Target sequence, a quercetin dioxygenase-like cupin family protein from Comamonadaceae: MALPHTASSEIVRIAPLGTALAGAVTSAILKANELEVIRIVVPKGKTLPQHQVPGEITFYCIEGEVELQTERAAQVLAAGDFVHLRGGAAHALTGHTDASLLLTISLCTARDGLPG

Starting design, a 66-residue minibinder: MKKKLTEKEQEERFMRFIKRYAKKHGLSPSETLFLYYAFLYYIDDDELTEEEMERIAKEILKEHNQ

In silico complex, binder last:
Amino acid sequence: MALPHTASSEIVRIAPLGTALAGAVTSAILKANELEVIRIVVPKGKTLPQHQVPGEITFYCIEGEVELQTERAAQVLAAGDFVHLRGGAAHALTGHTDASLLLTISLCTARDGLPG
Amino acid sequence: MKKKLTEKEQEERFMRFIKRYAKKHGLSPSETLFLYYAFLYYIDDDELTEEEMERIAKEILKEHNQ
Repeated sequence: MALPHTASSEIVRIAPLGTALAGAVTSAILKANELEVIRIVVPKGKTLPQHQVPGEITFYCIEGEVELQTERAAQVLAAGDFVHLRGGAAHALTGHTDASLLLTISLCTARDGLPG
Repeated sequence: MKKKLTEKEQEERFMRFIKRYAKKHGLSPSETLFLYYAFLYYIDDDELTEEEMERIAKEILKEHNQ
């Protein structure tokens, strides 16, 4: 039978931090071979400077509002909004309120993670 | 009275630190990204020295890599 501590079948509830959001820090949710999931915390008024990673990423806004800045546009994500960025897409995040988001990162590169 | 770093100057200092640390320690892109997001909690502390930032980065990555 399945082991009680296997991450592959473990249900994780990810809910808004609410009043605990102030003072919360970014933390890893899941670290697997081909993807990583992180709850990121963006304080109001702070900018996560422009950067990029080779893998594809998604953001899901759990609570609050952030502005996502890409090379083409600035867009506001509010609770419930979801966005995908292609590998290598330059982006920055600015908190319009205190916010937390679920960030998923593909760890697969064309050479390592995909056959052919 | 002490000169305050502007928000842009704090961002630049933060970016330089993360890039240097990642290169010095051979961090993967995923490790670098995690550090980048996790360090945001500290970005408003313009009194952190590079030595203190290195200690914080090491602690952050210890969680990520274990």

The site is a hydrophobic patch on the target's strands, including Ile38, Ile40, Leu48, Leu103 and Ile105, bordered by the charged Lys31, Glu36 and Lys46. The binder lays helix 2 across it, with helices 1 and 3 reaching the edges. All structures and binding effects described here are computed; none is measured.

Each candidate is built on the incumbent, the best design so far. Residues belong to the binder unless identified as the target's.

## Candidate 1: Ala38Phe

Ala38Phe enlarges a helix 2 residue that only grazes target Thr26. This form is predicted to grip the target about as tightly as the starting design, which stays the incumbent. The ring reaches target Val25 while His64 loses its packing against target Glu36, so gain and loss may cancel.

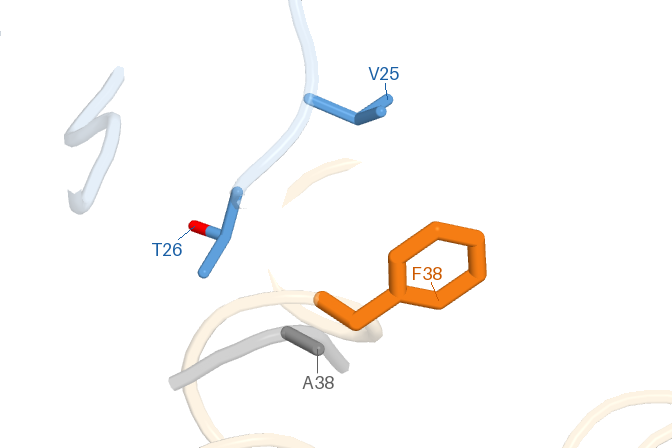
Ala38Phe beside target Val25 and Thr26, with the old side chain gray, the new one orange and target residues blue. Only one of the repeated predictions is pictured each time, with dashes for its possible hydrogen bonds; the description keeps to bonds found in a majority of the models.

## Candidate 2: Leu33Ser, Ile43Gln, Asn65His, Gln66Glu

Leu33 in helix 2 rests on target Val53 and Ile105, and loop residue Ile43 on target Lys46. Near the C-terminus, Asn65 brushes target Lys31 and Gln66 has no regular partner. Under these replacements, the modelled interaction is disfavoured, and they are dropped. No reliable bound arrangement emerges. Placing a small, polar serine against hydrophobic side chains is a plausible cause, though it is not tested alone.

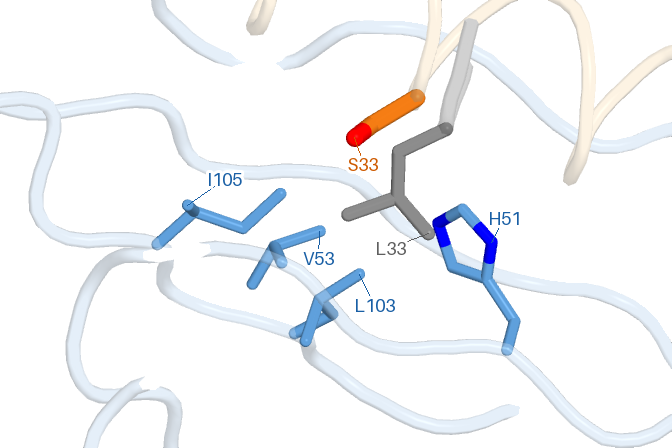
Leu33Ser with target His51, Val53, Leu103 and Ile105.

## Candidate 3: Leu33Lys, Phe34Ile, Tyr37Arg, Asp44Ala

Leu33, Phe34 and Tyr37 line helix 2, covering target Ile105, Ile38 and Ile40 respectively, among others, while Asp44 meets target Lys46. Swap in all four replacements and the binder is expected to end up weaker, so the incumbent stays. Its placement is uncertain. Burying two positive charges in a nonpolar patch is probably costly, but the effects cannot be separated.

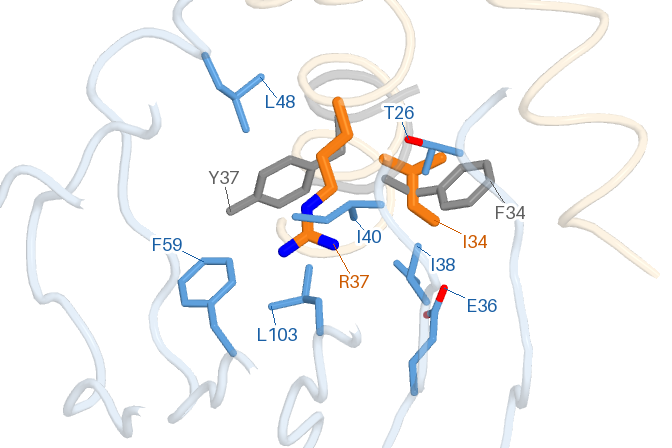
Tyr37Arg and Phe34Ile laid onto the earlier design's pose, near target Thr26, Ile38, Ile40, Leu48 and Leu103.

## Candidate 4: Tyr37Asn

Tyr37Asn alone replaces the ring seated among target Thr26, Ile40, Leu48, Leu93 and Leu103. This form is predicted to grip less tightly and is set aside. It cannot be placed with confidence; asparagine is likely too short and polar to fill that hydrophobic pocket.

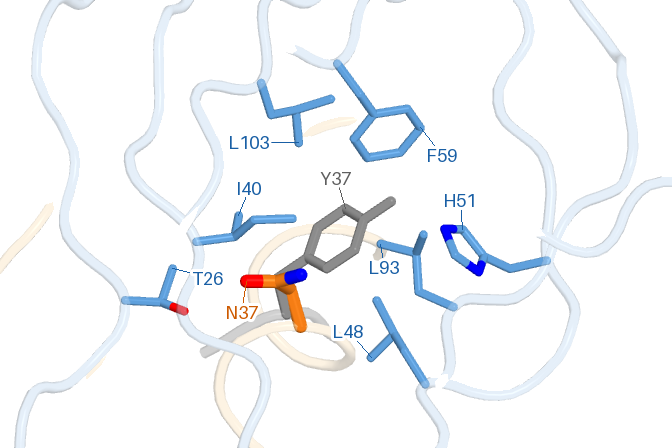
Tyr37Asn laid onto the earlier design's pose, among target Thr26, Ile40, Leu48, Leu93 and Leu103.

## Candidate 5: His64Tyr

His64 in helix 3 lies against target Lys31 and Glu36, hydrogen bonding to the latter. Under His64Tyr, the computed interaction is essentially unaffected, and the incumbent stands. The variant's bound geometry is too uncertain for contacts to explain the tie.

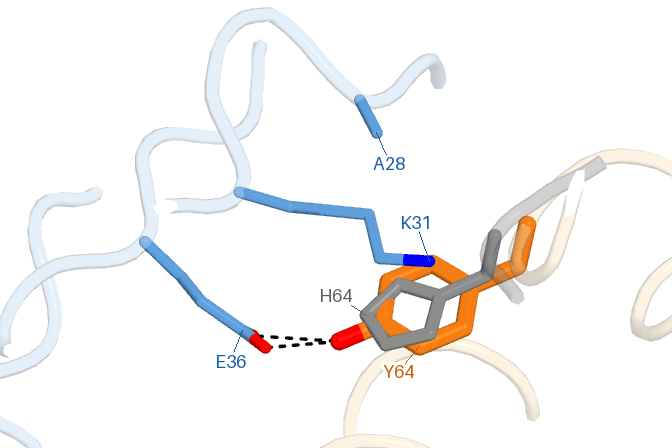
His64Tyr with target Ala28, Lys31 and Glu36.

## Candidate 6: Tyr36Met

Tyr36 in helix 2 leans on target Leu48 and His51. Swap in Tyr36Met and the design ends up a far stronger predicted binder, becoming the incumbent. Methionine keeps both partners. Elsewhere, Phe14 gains contact with target Leu48, Leu40 reaches target Lys46, and the Tyr41 backbone hydrogen bonds to that lysine. A slimmer, flexible side chain may let the surrounding interface settle closer than the rigid ring allows.

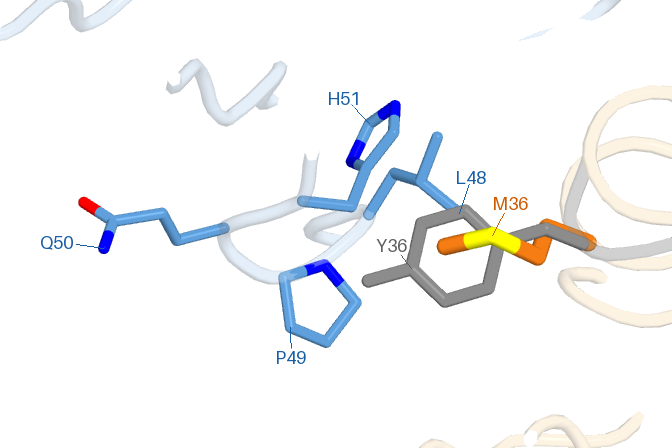
Tyr36Met with target Leu48, Pro49, Gln50 and His51.

## Candidate 7: Gln10Arg

Gln10Arg adds a positive charge to helix 1, at a position with no lasting target contact. The arginine form is predicted to hold the target less tightly and is discarded. Arginine finds no partner either, so the contacts leave this loss unexplained.

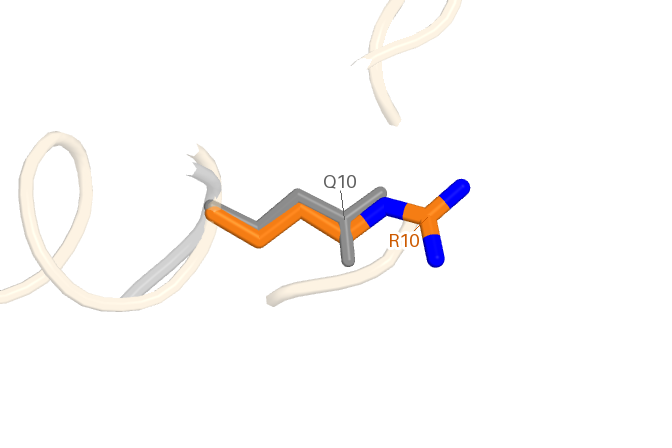
Gln10Arg, with no target residue close enough to be drawn.

## Candidate 8: Ala38Phe

Ala38Phe returns, now alongside Met36, with the alanine again just skimming target Thr26. Here the modelled interaction is disfavoured, and alanine stays. The ring lies on target Val25 and Thr26, but Phe14 leaves target Leu48 and Pro49, and Leu40 leaves target Lys46. In this setting, the bulk seems to gain some contacts at the expense of more useful ones.

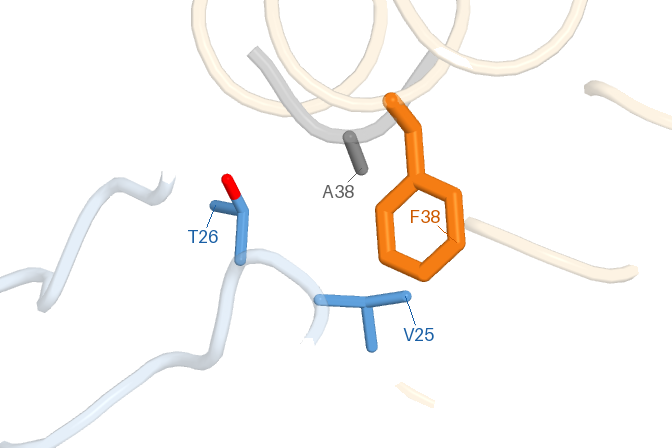
Ala38Phe next to target Val25 and Thr26.

## Candidate 9: Glu11His, Pro29Ala, Tyr41Pro, His64Tyr

These positions ring the interface. Glu11 touches target Thr47 and Pro49, Pro29 touches target Pro54, the Tyr41 backbone bonds to target Lys46, and His64 bonds to target Glu36. With all four replaced, the binder is computed to be stronger and takes over as incumbent.

His11 and Pro41 preserve the earlier contacts, whereas Ala29 has no steady one. Tyr64 keeps the hydrogen bond to target Glu36 and adds packing on target Ala28 and a backbone hydrogen bond with target Lys31. No single replacement can take the credit, particularly as His64Tyr alone is neutral in the starting design.

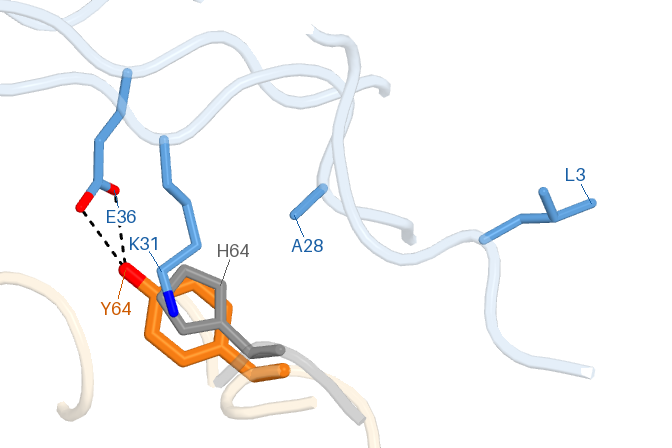
His64Tyr with target Leu3, Ala28, Lys31 and Glu36.

## Candidate 10: Phe14Leu, Tyr37Met, Tyr64Asp, Gln66Val

Phe14 covers target Leu48 and Pro49, while Tyr37 sits in its pocket and bonds to target His51. Tyr64 bonds to target Glu36, and the Gln66 backbone to target His5. The form carrying these replacements is predicted to grip far less tightly and is rejected. No dependable pose results. Removing three aromatic rings probably strips away packing, and Asp64 may also repel target Glu36.

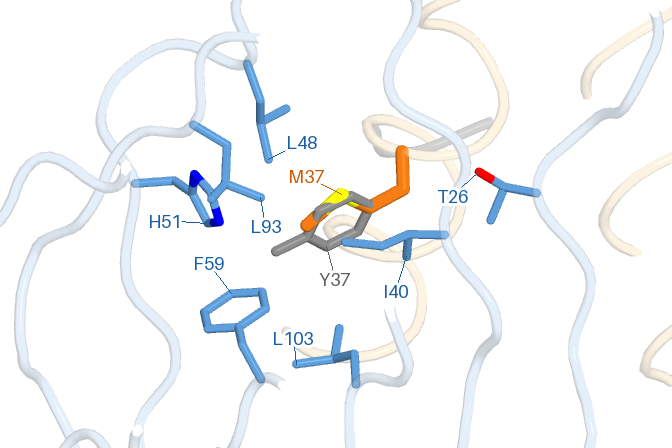
Tyr37Met among target Ile40, Leu48, His51, Phe59, Leu93 and Leu103.

## Candidate 11: Tyr64Ser

Tyr64Ser shrinks the residue that engages target Ala28, Lys31 and Glu36. The predicted interaction is about unchanged, and the incumbent keeps tyrosine. Serine makes only glancing contact with target Ala28, while Leu33 and Tyr37 pick up packing. Either helix 2 compensates or the hydrogen bonds at position 64 contribute little, as is common where water competes for them.

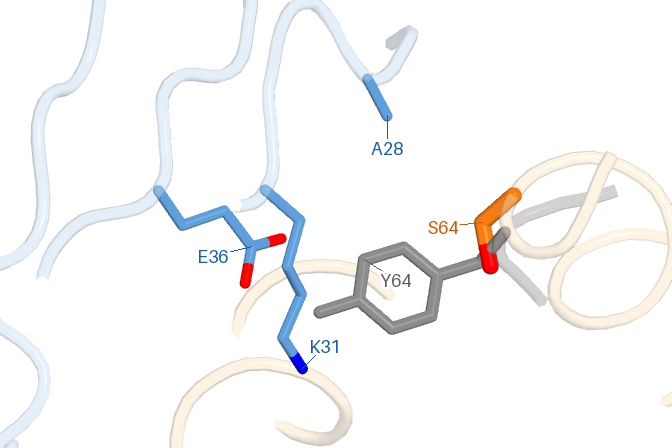
Tyr64Ser with target Ala28, Lys31 and Glu36.

## Candidate 12: Asp44Leu

Asp44, in the loop after helix 2, forms a salt bridge with target Lys46. Swap in Asp44Leu and the binder is expected to be far weaker, so aspartate stays. Leucine still touches the lysine but cannot pair with its charge, and Ile43 loses contact with it. The charge pair appears to be worth much more than nonpolar contact here.

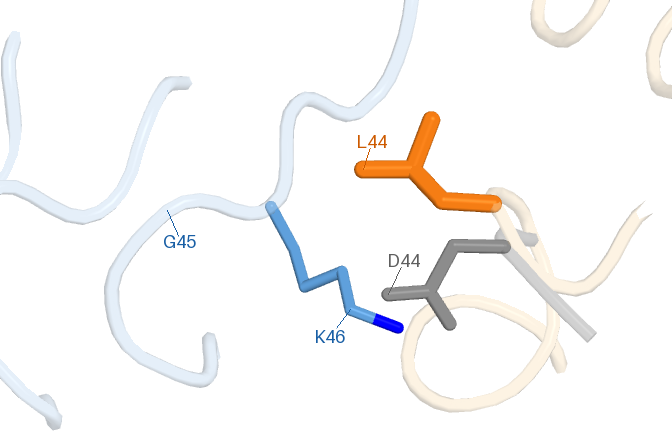
Asp44Leu beside target Gly45 and Lys46.

## Candidate 13: Ala38Phe

Ala38Phe is now tried with candidate 9's replacements in place, where the alanine rests against target Thr26. This form is predicted to grip more tightly and becomes the incumbent. The ring itself hardly meets that threonine. However, Tyr37 regains target Thr26 and Leu93 and Ala29 reaches target Pro54, although some contacts with target Ala28 and Lys46 lapse. The benefit may come from reseating helix 2, an indirect effect that would fit the same replacement being neutral or harmful in other backgrounds.

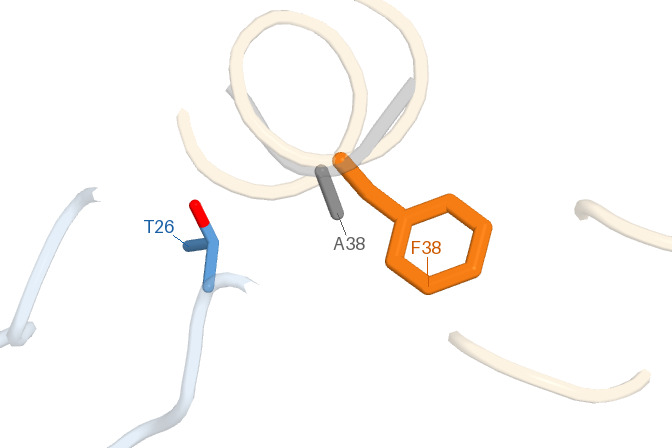
Ala38Phe with target Thr26.

## Candidate 14: Lys8Glu, His11Tyr, Met36Leu, Ile43Met

Lys8 in helix 1 has no consistent partner. His11 touches target Thr47 and Pro49, Ile43 shares that proline, and Met36 lies on target Leu48 and His51. Under this variant, the computed interaction is strongly disfavoured, and the incumbent holds. The binder shifts, Tyr11 and Leu36 make only faint contact, and Phe14 and Met15 come away from target Pro49. Branched leucine may fit less well than methionine, though the larger residue at position 11 could also displace helix 1.

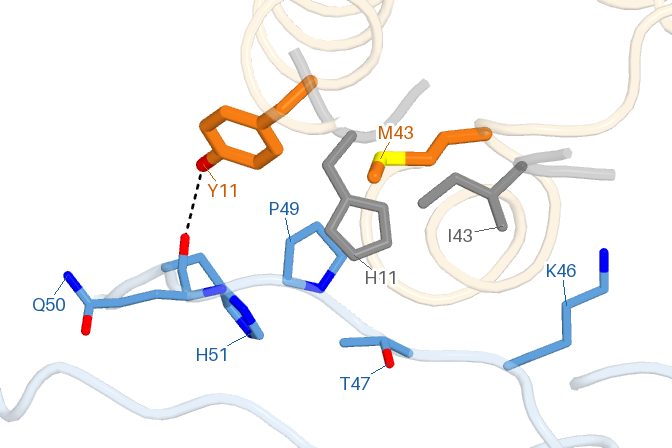
His11Tyr and Ile43Met with target Lys46, Thr47, Pro49, Gln50 and His51.

## Candidate 15: Phe34Leu, Asp44Glu, Glu63Asp, Asn65Ser

Phe34 spans target Thr26, Ser27 and Ile38, and Asp44 pairs with target Lys46. In helix 3, Glu63 hydrogen bonds to the backbone of target Met1 and Ala2, and Asn65 to target Lys31. Make these conservative replacements and the modelled binder ends up far weaker, so none is kept. Glu44 retains the salt bridge, but Leu34 reaches only target Ile38 and the hydrogen bonds from positions 63 and 65 disappear. Lost reach across the three shortened side chains is a likely explanation.

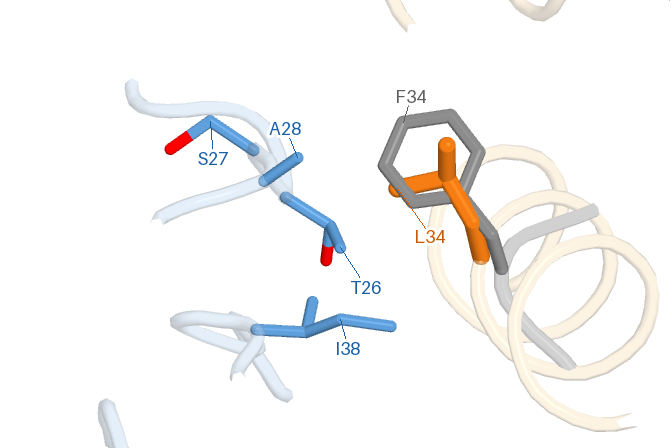
Phe34Leu with target Thr26, Ser27, Ala28 and Ile38.

## Candidate 16: Glu47Asp

Glu47Asp shortens a loop residue that makes no sustained target contact. This form is predicted to grip about as tightly, leaving the incumbent in place. Aspartate keeps the charge and also stays clear of the target, which probably explains the tie.

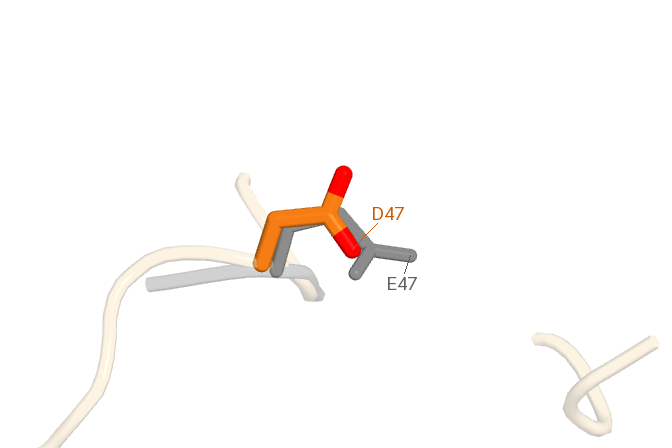
Glu47Asp, with no target residue near enough to be shown.

## Candidate 17: His11Glu, Ala29Pro, Leu48Ile, Met53Phe

His11, on target Thr47 and Pro49, and Ala29, on target Pro54, revert to their starting identities. The binder's own Leu48 and Met53 lie outside the interface. Under these replacements, the predicted interaction is largely unaffected, and the incumbent remains. Glu11 keeps target Pro49, Pro29 touches target Val53 and Pro54, and the other two stay uninvolved. This suggests that His11 and Ala29 are not essential to candidate 9's gain.

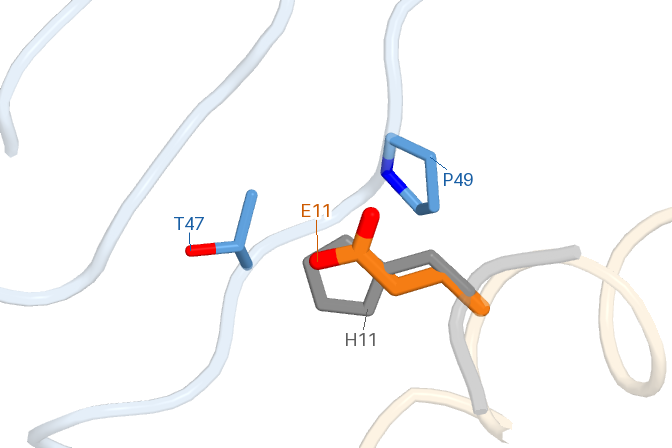
His11Glu with target Thr47 and Pro49.

## What this target wants

The best design is candidate 13: MKKKLTEKEQHERFMRFIKRYAKKHGLSASETLFLMYFFLPYIDDDELTEEEMERIAKEILKEYNQ

It carries Glu11His, Pro29Ala, Tyr36Met, Ala38Phe, Tyr41Pro and His64Tyr. Its interface is confidently modelled, and it is predicted to bind far better than the starting design.

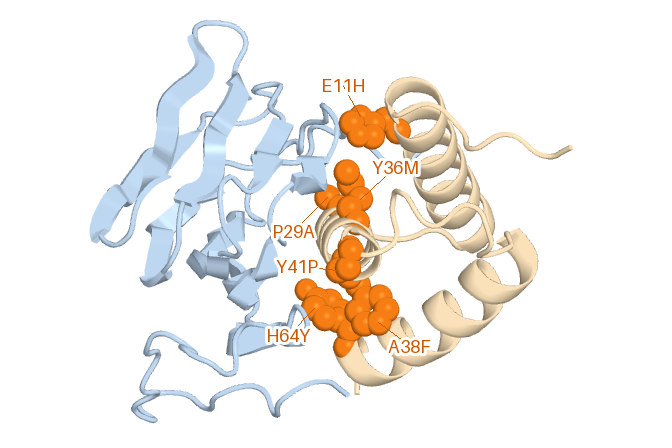
The final complex, with the target pale blue, the binder pale orange and side chains that differ from the start as orange spheres.

The predictions favour a hydrophobic face on helix 2, with Leu33, Phe34, Tyr37 and Leu40 covering the target's strands. The case for a large ring is most direct at position 37; positions 33 and 34 change only in groups, and 40 is untested. At position 36, flexible methionine is strongly preferred over tyrosine. Beside this core, the models favour an acidic residue at 44 to pair with target Lys46, and keep Phe14 and Met15 against target Pro49.

Helix 3 tolerates histidine, tyrosine or serine at position 64, while the reach of Glu63 and Asn65 may matter. Phe38 helps in only one of three backgrounds and needs rechecking whenever other positions change. The predictions argue against small polar or charged residues in the hydrophobic core, a nonpolar residue at 44, and shortening several contacting side chains at once.